Shaping a minibinder for a BppU family phage baseplate upper protein

How can one small protein suit a surface that is greasy in some places and charged in others? The site on this target, a BppU family phage baseplate upper protein from Peptoniphilaceae, combines strands and loops of mixed polarity with helices bearing both acidic and hydrophobic side chains.

The target sequence, possibly one domain of the protein: MEKLFNITVDLKNNSGVYEGLVQYDNKTSIIYITLVEGLRVIELGEYEEIYCLIKRPDKVKLKIPCEVSDDKKTLKVVMTDSALSVPGVLSCEIKIHKEDEILTSGDFYLKIRKTLASGVCGDIVTNPFLPKIAGPPGPPGPPGKDGHTPIIGIDFFREEDKERMLEEINISRIKEEDIFKLF

The starting binder, a 67-residue design with three helices: SHEKMREFPTLQMLFMNLMRAAQKRAKEKGLEVTKDTMLEQMAEIAEEDPEVKANAKRFMEMVRENQ

The predicted pose of the binder on its target:
């Protein structure tokens, strides 16, 4: 059984924080990434290497190779237990190498929830008469709606982009209904 | 469905970039940046590029379906 996460990463802008990853999960959390530049989805051309560069909360850096879909529009990242070993927020970017060229995406962030197994791998007490069984860690919020990929800070627009645009253009009165009339 | 769930985050990002492009275009033209001028510039960009128009329509369809 796998957990599937669908995210979009912009080449030029940072993305939001994505939740739903659990500490010590291994090879069961699959992230599908679509790259965007401007008003277009990027179709991947020739490349020598594509990977997700990850910085863990403890500052350790990891590379996870990306698989490219047959249609060249989607990257697949299989999250490892080493990438998910430290709870907190991973800082991530996609790197694409071709000859001496290197393309780096905007940053995206993956939040890792602490597991009950944290700190004592494999030692889960199952005896109900042991009163020292620790209570659960404080929960992160549940995943978003209906089991779809969580997108934090983007309800219709990313909060940081919405606020900046509203401040710059002073158009706080644009509503979803106005946009619905256009499209 | 799996295709629909994969599609929505991408369409949302493309739509936000359309708003950014509309703002930039309005400023380049020296237009006052208002609700009406933003909507006009978004519409102009979408009419100039069928793919942008299709993506924006698809995004709004998915927003309506999920309300």
């Amino acid at each position: 059984m796998e957990k599937l996460f669908n995210i979009t990463v912009d080449l030029k802008n940072n993305s939001g924080v994505y939740e739903g990853l659990v500490q010590y999960d291994n090879k069961t959390s699959i992230i599908y990434i679509t790259l965007v530049e401007g008003l277009r989805v990027i179709e991947l051309g020739e490349y020598e290497e594509i990977y997700c560069l990850i910085k863990r909360p403890d500052k350790v850096k990891l590379k996870i190779p990306c698989e490219v879909s047959d249609d060249k529009k989607t990257l697949k990242v299989v999250m490892t237990d080493s990438a998910l070993s430290v709870p907190g927020v991973l800082s991530c970017e996609i790197k694409i190498h071709k000859e001496d060229e290197i393309l780096t995406s905007g940053d995206f962030y993956l939040k890792i929830r602490k597991t009950l197994a944290s700190g004592v791998c494999g030692d889960i007490v199952t005896n109900p008469f042991l009163p020292k069984i620790a209570g659960p860690p404080g929960p992160p919020g549940p995943p978003g709606k209906d089991g779809h990929t969580p997108i934090i800070g983007i309800d219709f627009f990313r909060e940081e982009d919405k606020e900046r645009m509203l401040e710059e253009i002073n158009i706080s009165r644009i509503k979803e209904e106005d946009i619905f009339k256009l499209f | 469905s799996h295709e629909k769930m994969r599609e929505f985050p991408t369409l949302q990002m493309l739509f936000m970039n359309l708003m950014r492009a509309a703002q930039k275009r309005a400023k380049e033209k020296g237009l006052e940046v208002t609700k009406d001028t933003m909507l006009e510039q978004m519409a102009e960009i979408a009419e100039e590029d069928p793919e942008v128009k299709a993506n924006a329509k698809r995004f709004m369809e998915m927003v309506r379906e999920n309300q």

All structures and outcomes here are computed predictions rather than measurements, and real binding may differ.

At the start, the binder's first helix lies against the target's strands, while its second and third helices meet the target's C-terminal region. Each trial makes one or more swaps in the binder and is compared with the current lead, initially this starting design.

Trial 1. What happens when Q12V, E51D and R64M are made together?

Result: Predicted affinity falls, and the swaps are dropped. The binder shifts, and position 12 moves from target F156 to F157. The shorter D51 keeps the salt bridge to target R40 but no longer rests against it, while M64 loses arginine's hydrogen bond to the backbone of target F180. Any of these could contribute.

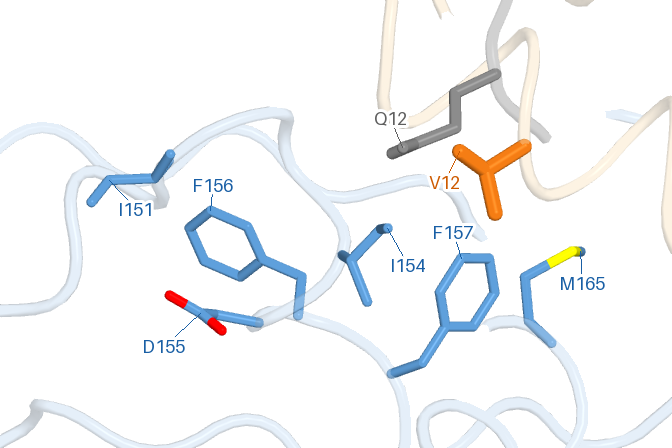
Q12V near target F156 and F157, with the old side chain gray, the new one orange and target residues blue. Here and below, any dashes link polar atoms that lie close in one sampled model; the discussion ignores those that don't recur across predictions.

Trial 2. How does the combination Q12L, E51R and K57N fare?

Result: It is a poorer predicted binder. In a shifted pose, L12 meets target I179, and N57 meets target F156 in place of F183. R51 puts a positive charge beside target R40, which loses its salt bridges to binder positions 49 and 51. Repulsion plausibly explains part of the loss.

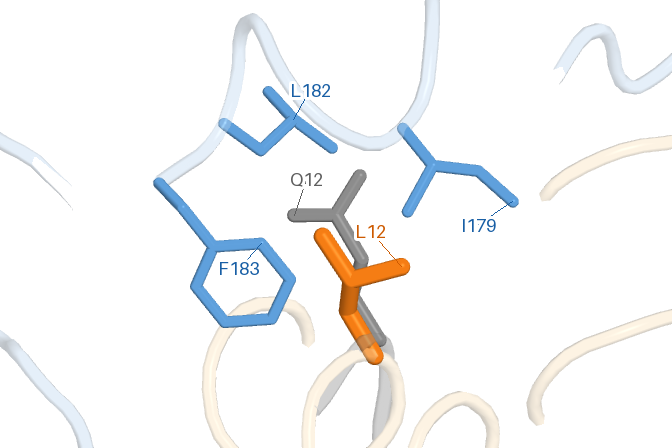
Q12L near target I179, L182 and F183, with the old binder laid onto the new pose.

Trial 3. What does V33I do in a binder loop?

Result: Predicted affinity is about the same, so the current lead stays. Neither side chain holds a steady contact with the target, which may be why the added carbon matters little, although the pose shifts.

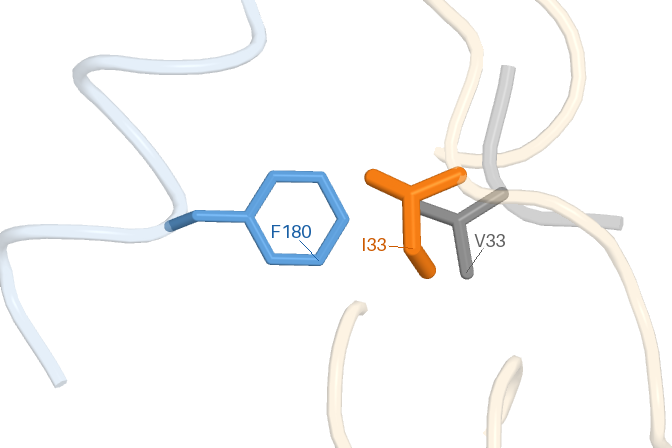
V33I with target F180, the old binder overlaid on the new pose.

Trial 4. What follows from M13K, M19L and R20K, all in the first helix?

Result: The set is predicted to diminish binding. L19 and K20 reach target I169, and K20 pairs with target E168. However, K13 lacks methionine's contacts with target D10 and V36, and binder N17 loses its hydrogen bond to D10. These losses may outweigh the new contacts.

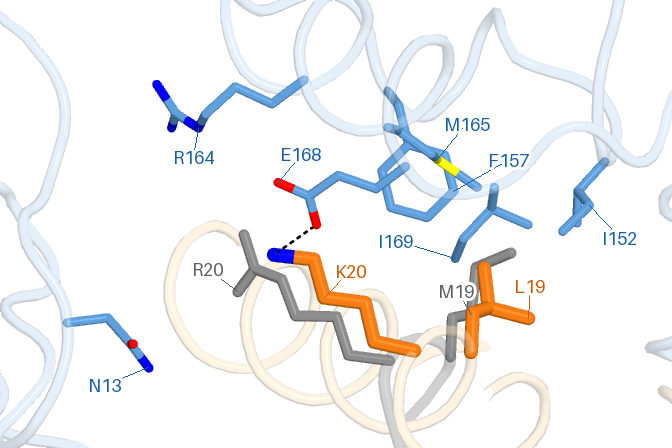
R20K and M19L near target M165, E168 and I169.

Trial 5. Does adding a hydroxyl through F15Y matter?

Result: There is little predicted change, and F15 stays. Phenylalanine touches target I179 and F183, whereas tyrosine keeps only I179 as the binder shifts. The hydroxyl finds no evident hydrogen-bond partner on the target.

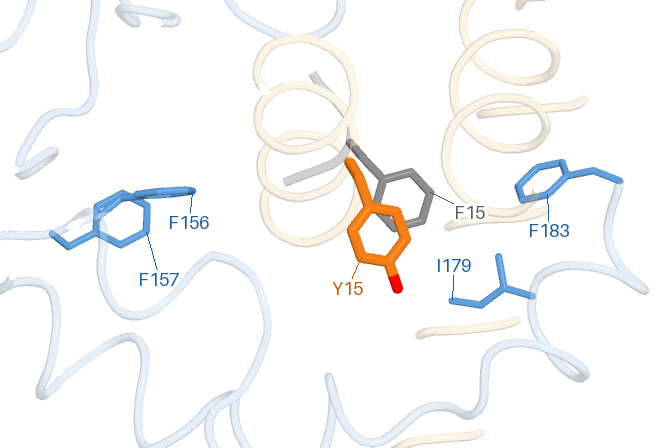
F15Y among target F156, F157, I179 and F183.

Trial 6. How does rearranging charges with K35T, L39K and A56E play out?

Result: Predicted affinity holds roughly level, and the swaps are not kept. Binder K35's salt bridge to target D178 disappears, as does packing by positions 39 and 56 on target L182 and F183. In the shifted pose, K39 pairs with target E163 and E56 with target K162, perhaps compensating.

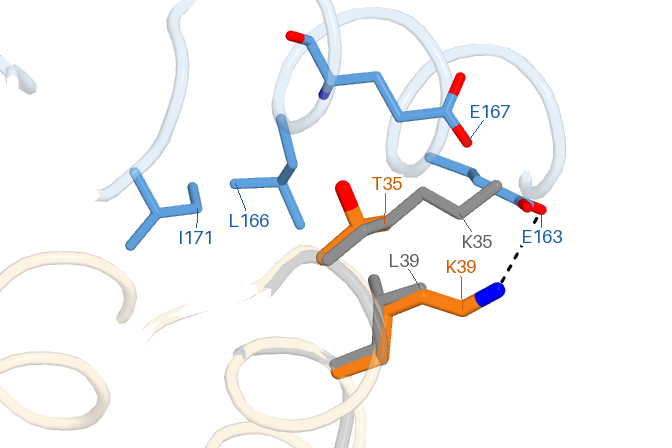
K35T and L39K near target E163, L166 and E167, with the old binder laid onto the new pose.

Trial 7. What comes of R20M, L39F and M60I?

Result: A predicted loss. The binder adopts a different pose, with M20 against target F183. F39 leaves target D178 and L182 for F157, K162 and L166, and I60 leaves target I179 and F180 for F156, F157 and M165. With so much rearranged, no single swap can be blamed.

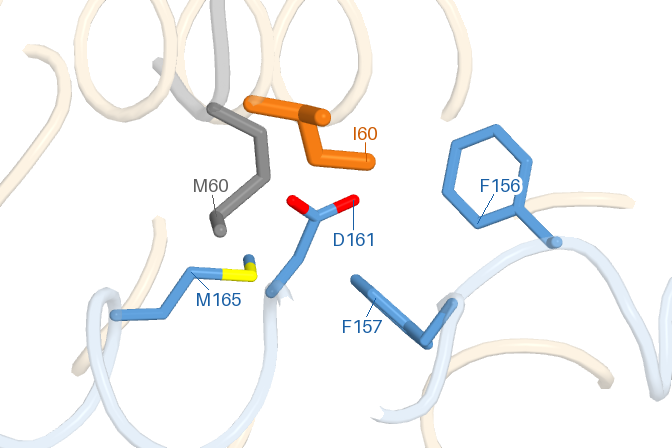
M60I near target F156, F157 and M165, the old binder overlaid on the new pose.

Trial 8. What is the effect of P9N, Q23K and A43K?

Result: Predicted affinity rises, and this design becomes the current lead. N9 gives up proline's contacts with target T8 and I151 and hydrogen-bonds to the backbone of target N6, as binder H2 now does too. K23 adds a hydrogen bond to the backbone of target I169, and K43 lies against target L182, which alanine hardly reached. The benefit may be shared among these sites.

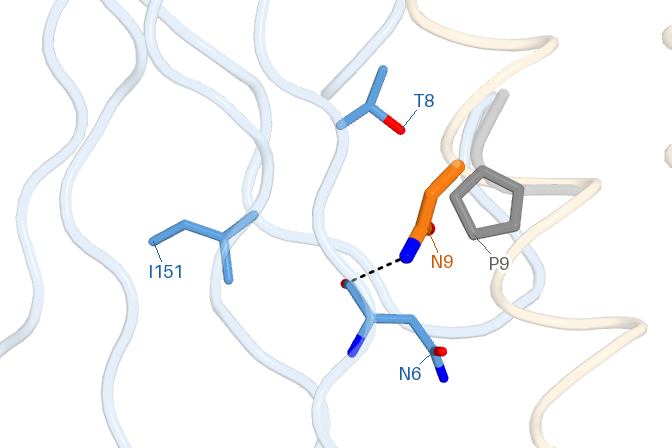
P9N near target N6, T8 and I151.

Trial 9. How does the first helix respond to N17W?

Result: A large predicted loss. Asparagine's small amide hydrogen-bonds to target D10 and the backbone of target G38. With tryptophan, the binder cannot be placed reliably, so its new contacts are unknown. The bulky ring probably cannot reproduce that polar fit.

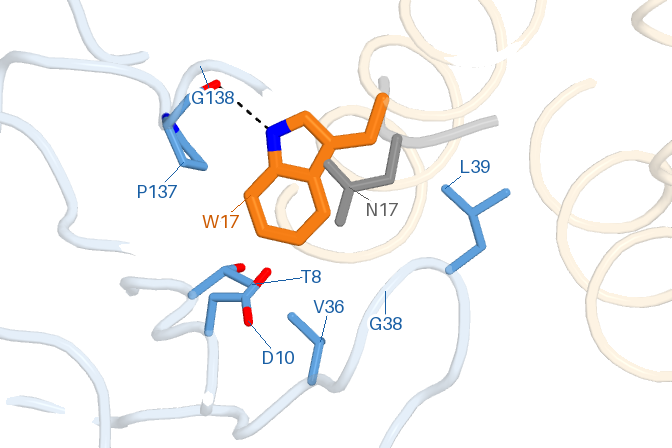
N17W with target D10, V36 and G38.

Trial 10. What do Q12V, M42W and D49Y do together?

Result: They are expected to reduce affinity sharply. The pose shifts, and V12 has no lasting target contact. W42 reaches target I179 and L182, but Y49 trades a salt bridge with target R40 for contact with target L39, and binder K23 lets go of target I169. The added bulk may displace useful interactions.

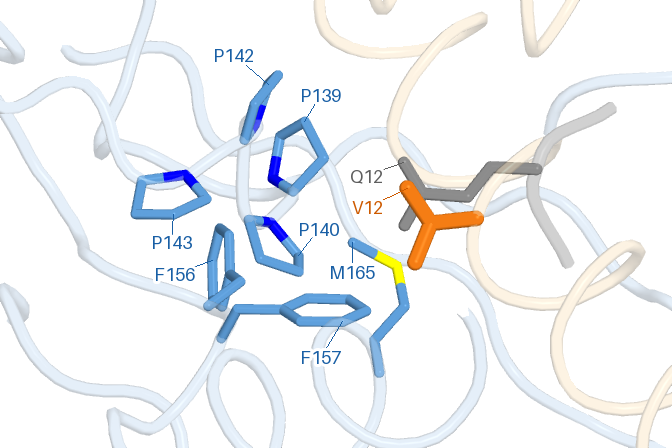
Q12V with target P143, F156 and F157.

Trial 11. What if T10V replaces a hydroxyl with a methyl group?

Result: The swap is predicted to boost binding and joins the current lead. Threonine hydrogen-bonds to target T8 and touches T34, while valine keeps only the T34 contact. The contacts alone do not explain the gain, though a nonpolar side chain may be cheaper to bury here.

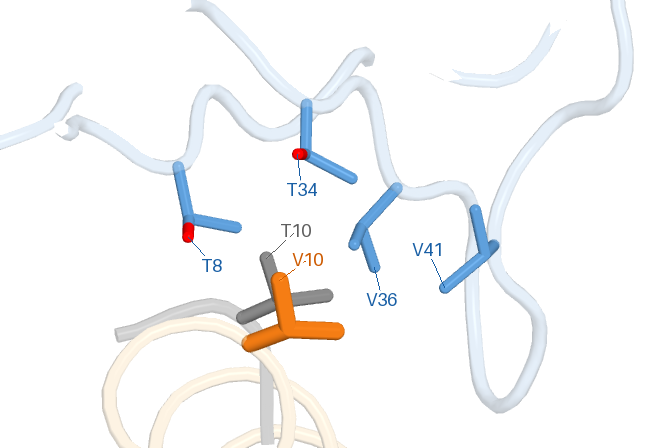
T10V beside target T8, T34 and V36.

Trial 12. Where do M5E, K23P and F59L take the design?

Result: A predicted gain, and all three are carried forward. Unlike methionine, E5 engages the target, hydrogen-bonding to N6 and touching G138. P23 loses lysine's hydrogen bonds to the target backbone at E168 and I169. L59 leaves target F156, whose backbone now bonds to binder Q12. The new bonds may outweigh those lost, but proline usually strains a helix and cannot be assumed to help.

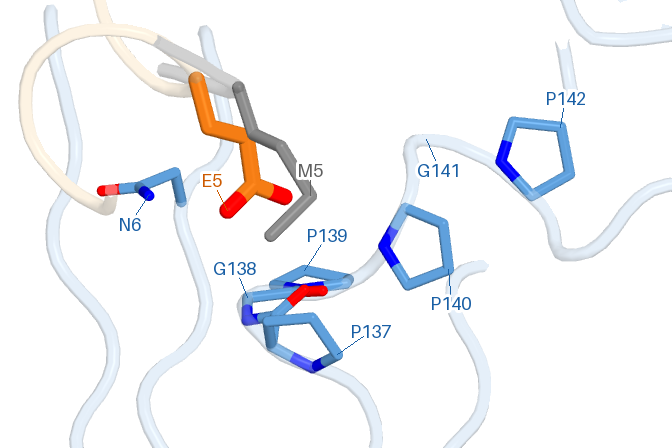
M5E near target N6, G138 and P139.

Trial 13. What does M13H change?

Result: Predicted affinity is essentially unchanged, so M13 remains. Histidine keeps the contact with target T8, reaches V36 and hydrogen-bonds to D10. The cost of stripping water from these polar groups may cancel the benefit.

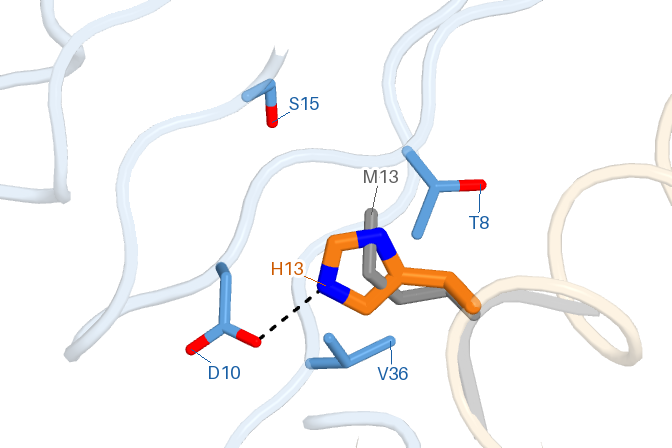
M13H beside target T8, D10 and V36.

Trial 14. How does N17M compare with the current lead?

Result: It is a far poorer predicted binder. Methionine rests against target V36 and G38 but cannot make asparagine's hydrogen bonds to D10 and G38. Binder E5 and N9 also lose their bonds to target N6. Taken with N17W, this suggests that nonpolar packing cannot replace the amide.

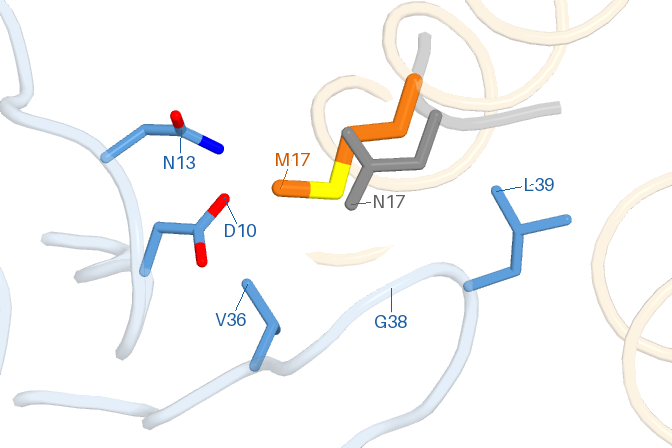
N17M near target D10, V36 and G38.

Trial 15. What happens with M60Y in the third helix?

Result: Predicted affinity falls. Tyrosine retains target I179 and F180 and adds E176 and F183, but the binder shifts. Its Q12, F15 and M16 lose interactions with target F156, F183 and F157, respectively. The rigid ring seems to gain local contact at its neighbors' expense.

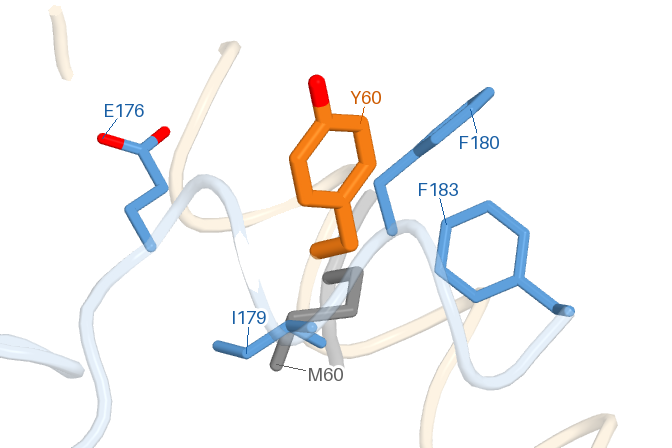
M60Y among target E176, I179, F180 and F183.

Trial 16. What about E5P, E51D and M60V?

Result: These swaps are predicted to diminish binding greatly. P5 loses the hydrogen bond to target N6, D51 only grazes target R40, and V60 keeps target F180 but not I179. Each new side chain is shorter, so lost reach is a plausible cause.

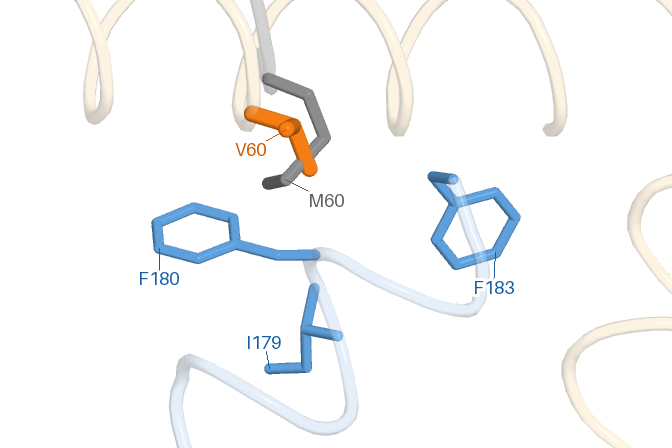
M60V near target I179, F180 and F183.

Trial 17. How do E5I, L18F and M60V fare as a set?

Result: Predicted affinity falls steeply. The pose shifts, I5 leaves target N6 for K162, and binder H2 loses its backbone bond to N6. F18 merely brushes target L39, while V60 touches target I179 but not F180. As in the previous trial, the effects of positions 5 and 60 cannot be separated.

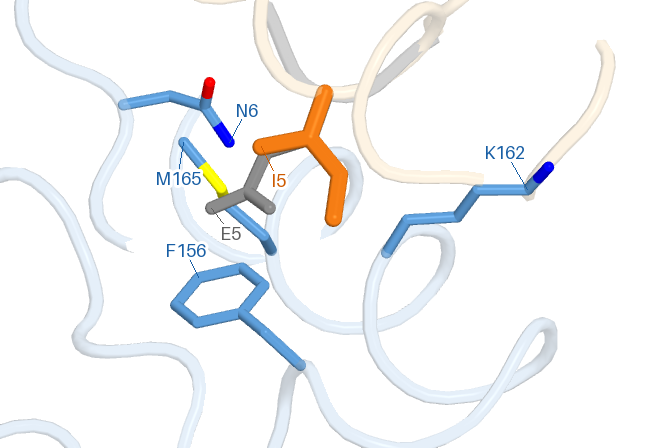
E5I with target N6 and K162, the old binder laid onto the new pose.

Trial 18. What is the outcome of H2D, F8Y and D49E?

Result: The trio is expected to reduce affinity. D2 still hydrogen-bonds to target N6 but loses the backbone bond and histidine's packing against target L4 and Y32. Position 8 stays marginal to the interface, and E49 loses the salt bridge to target R40 despite keeping its charge. Shape may matter at both 2 and 49.

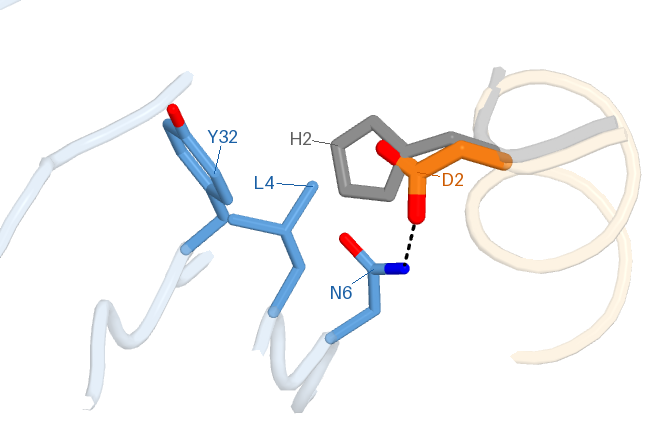
H2D beside target L4, N6 and Y32.

The best design overall comes from trial 12. It carries M5E, P9N, T10V, Q23P, A43K and F59L relative to the start, and is a far better predicted binder, with a confidently modelled interface.

Its sequence: SHEKEREFNVLQMLFMNLMRAAPKRAKEKGLEVTKDTMLEQMKEIAEEDPEVKANAKRLMEMVRENQ

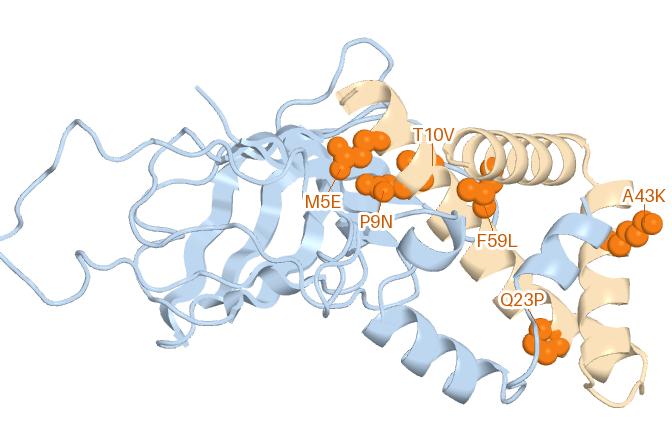
The final complex, with the target pale blue, the binder pale orange and side chains that differ from the start as orange spheres.

What, then, does this target want? Along its strands and neighboring loops, the predictions favor precisely placed polar groups beside compact nonpolar ones. Single swaps give the clearest evidence: asparagine at binder position 17, bridging target D10 and G38, and valine at 10, against target T34. Position 13 accepts methionine or histidine. Binder H2, E5, R6 and N9 hydrogen-bond to target N6, while binder D49 and E51 pair with target R40, though none of these was tested alone.

Against the target's helical region, the predictions favor a hydrophobic face. Binder F15 and flexible M60 cover the patch formed by target I179, F180 and F183, with binder M16, M19 and M38 extending the face toward target M165 and I169. They argue against bulky or nonpolar replacements at 17 and tyrosine at 60, and less directly against valine at 60 or disturbing the partners of target N6 and R40. An added contact is worth little in these predictions if existing ones are lost to make it.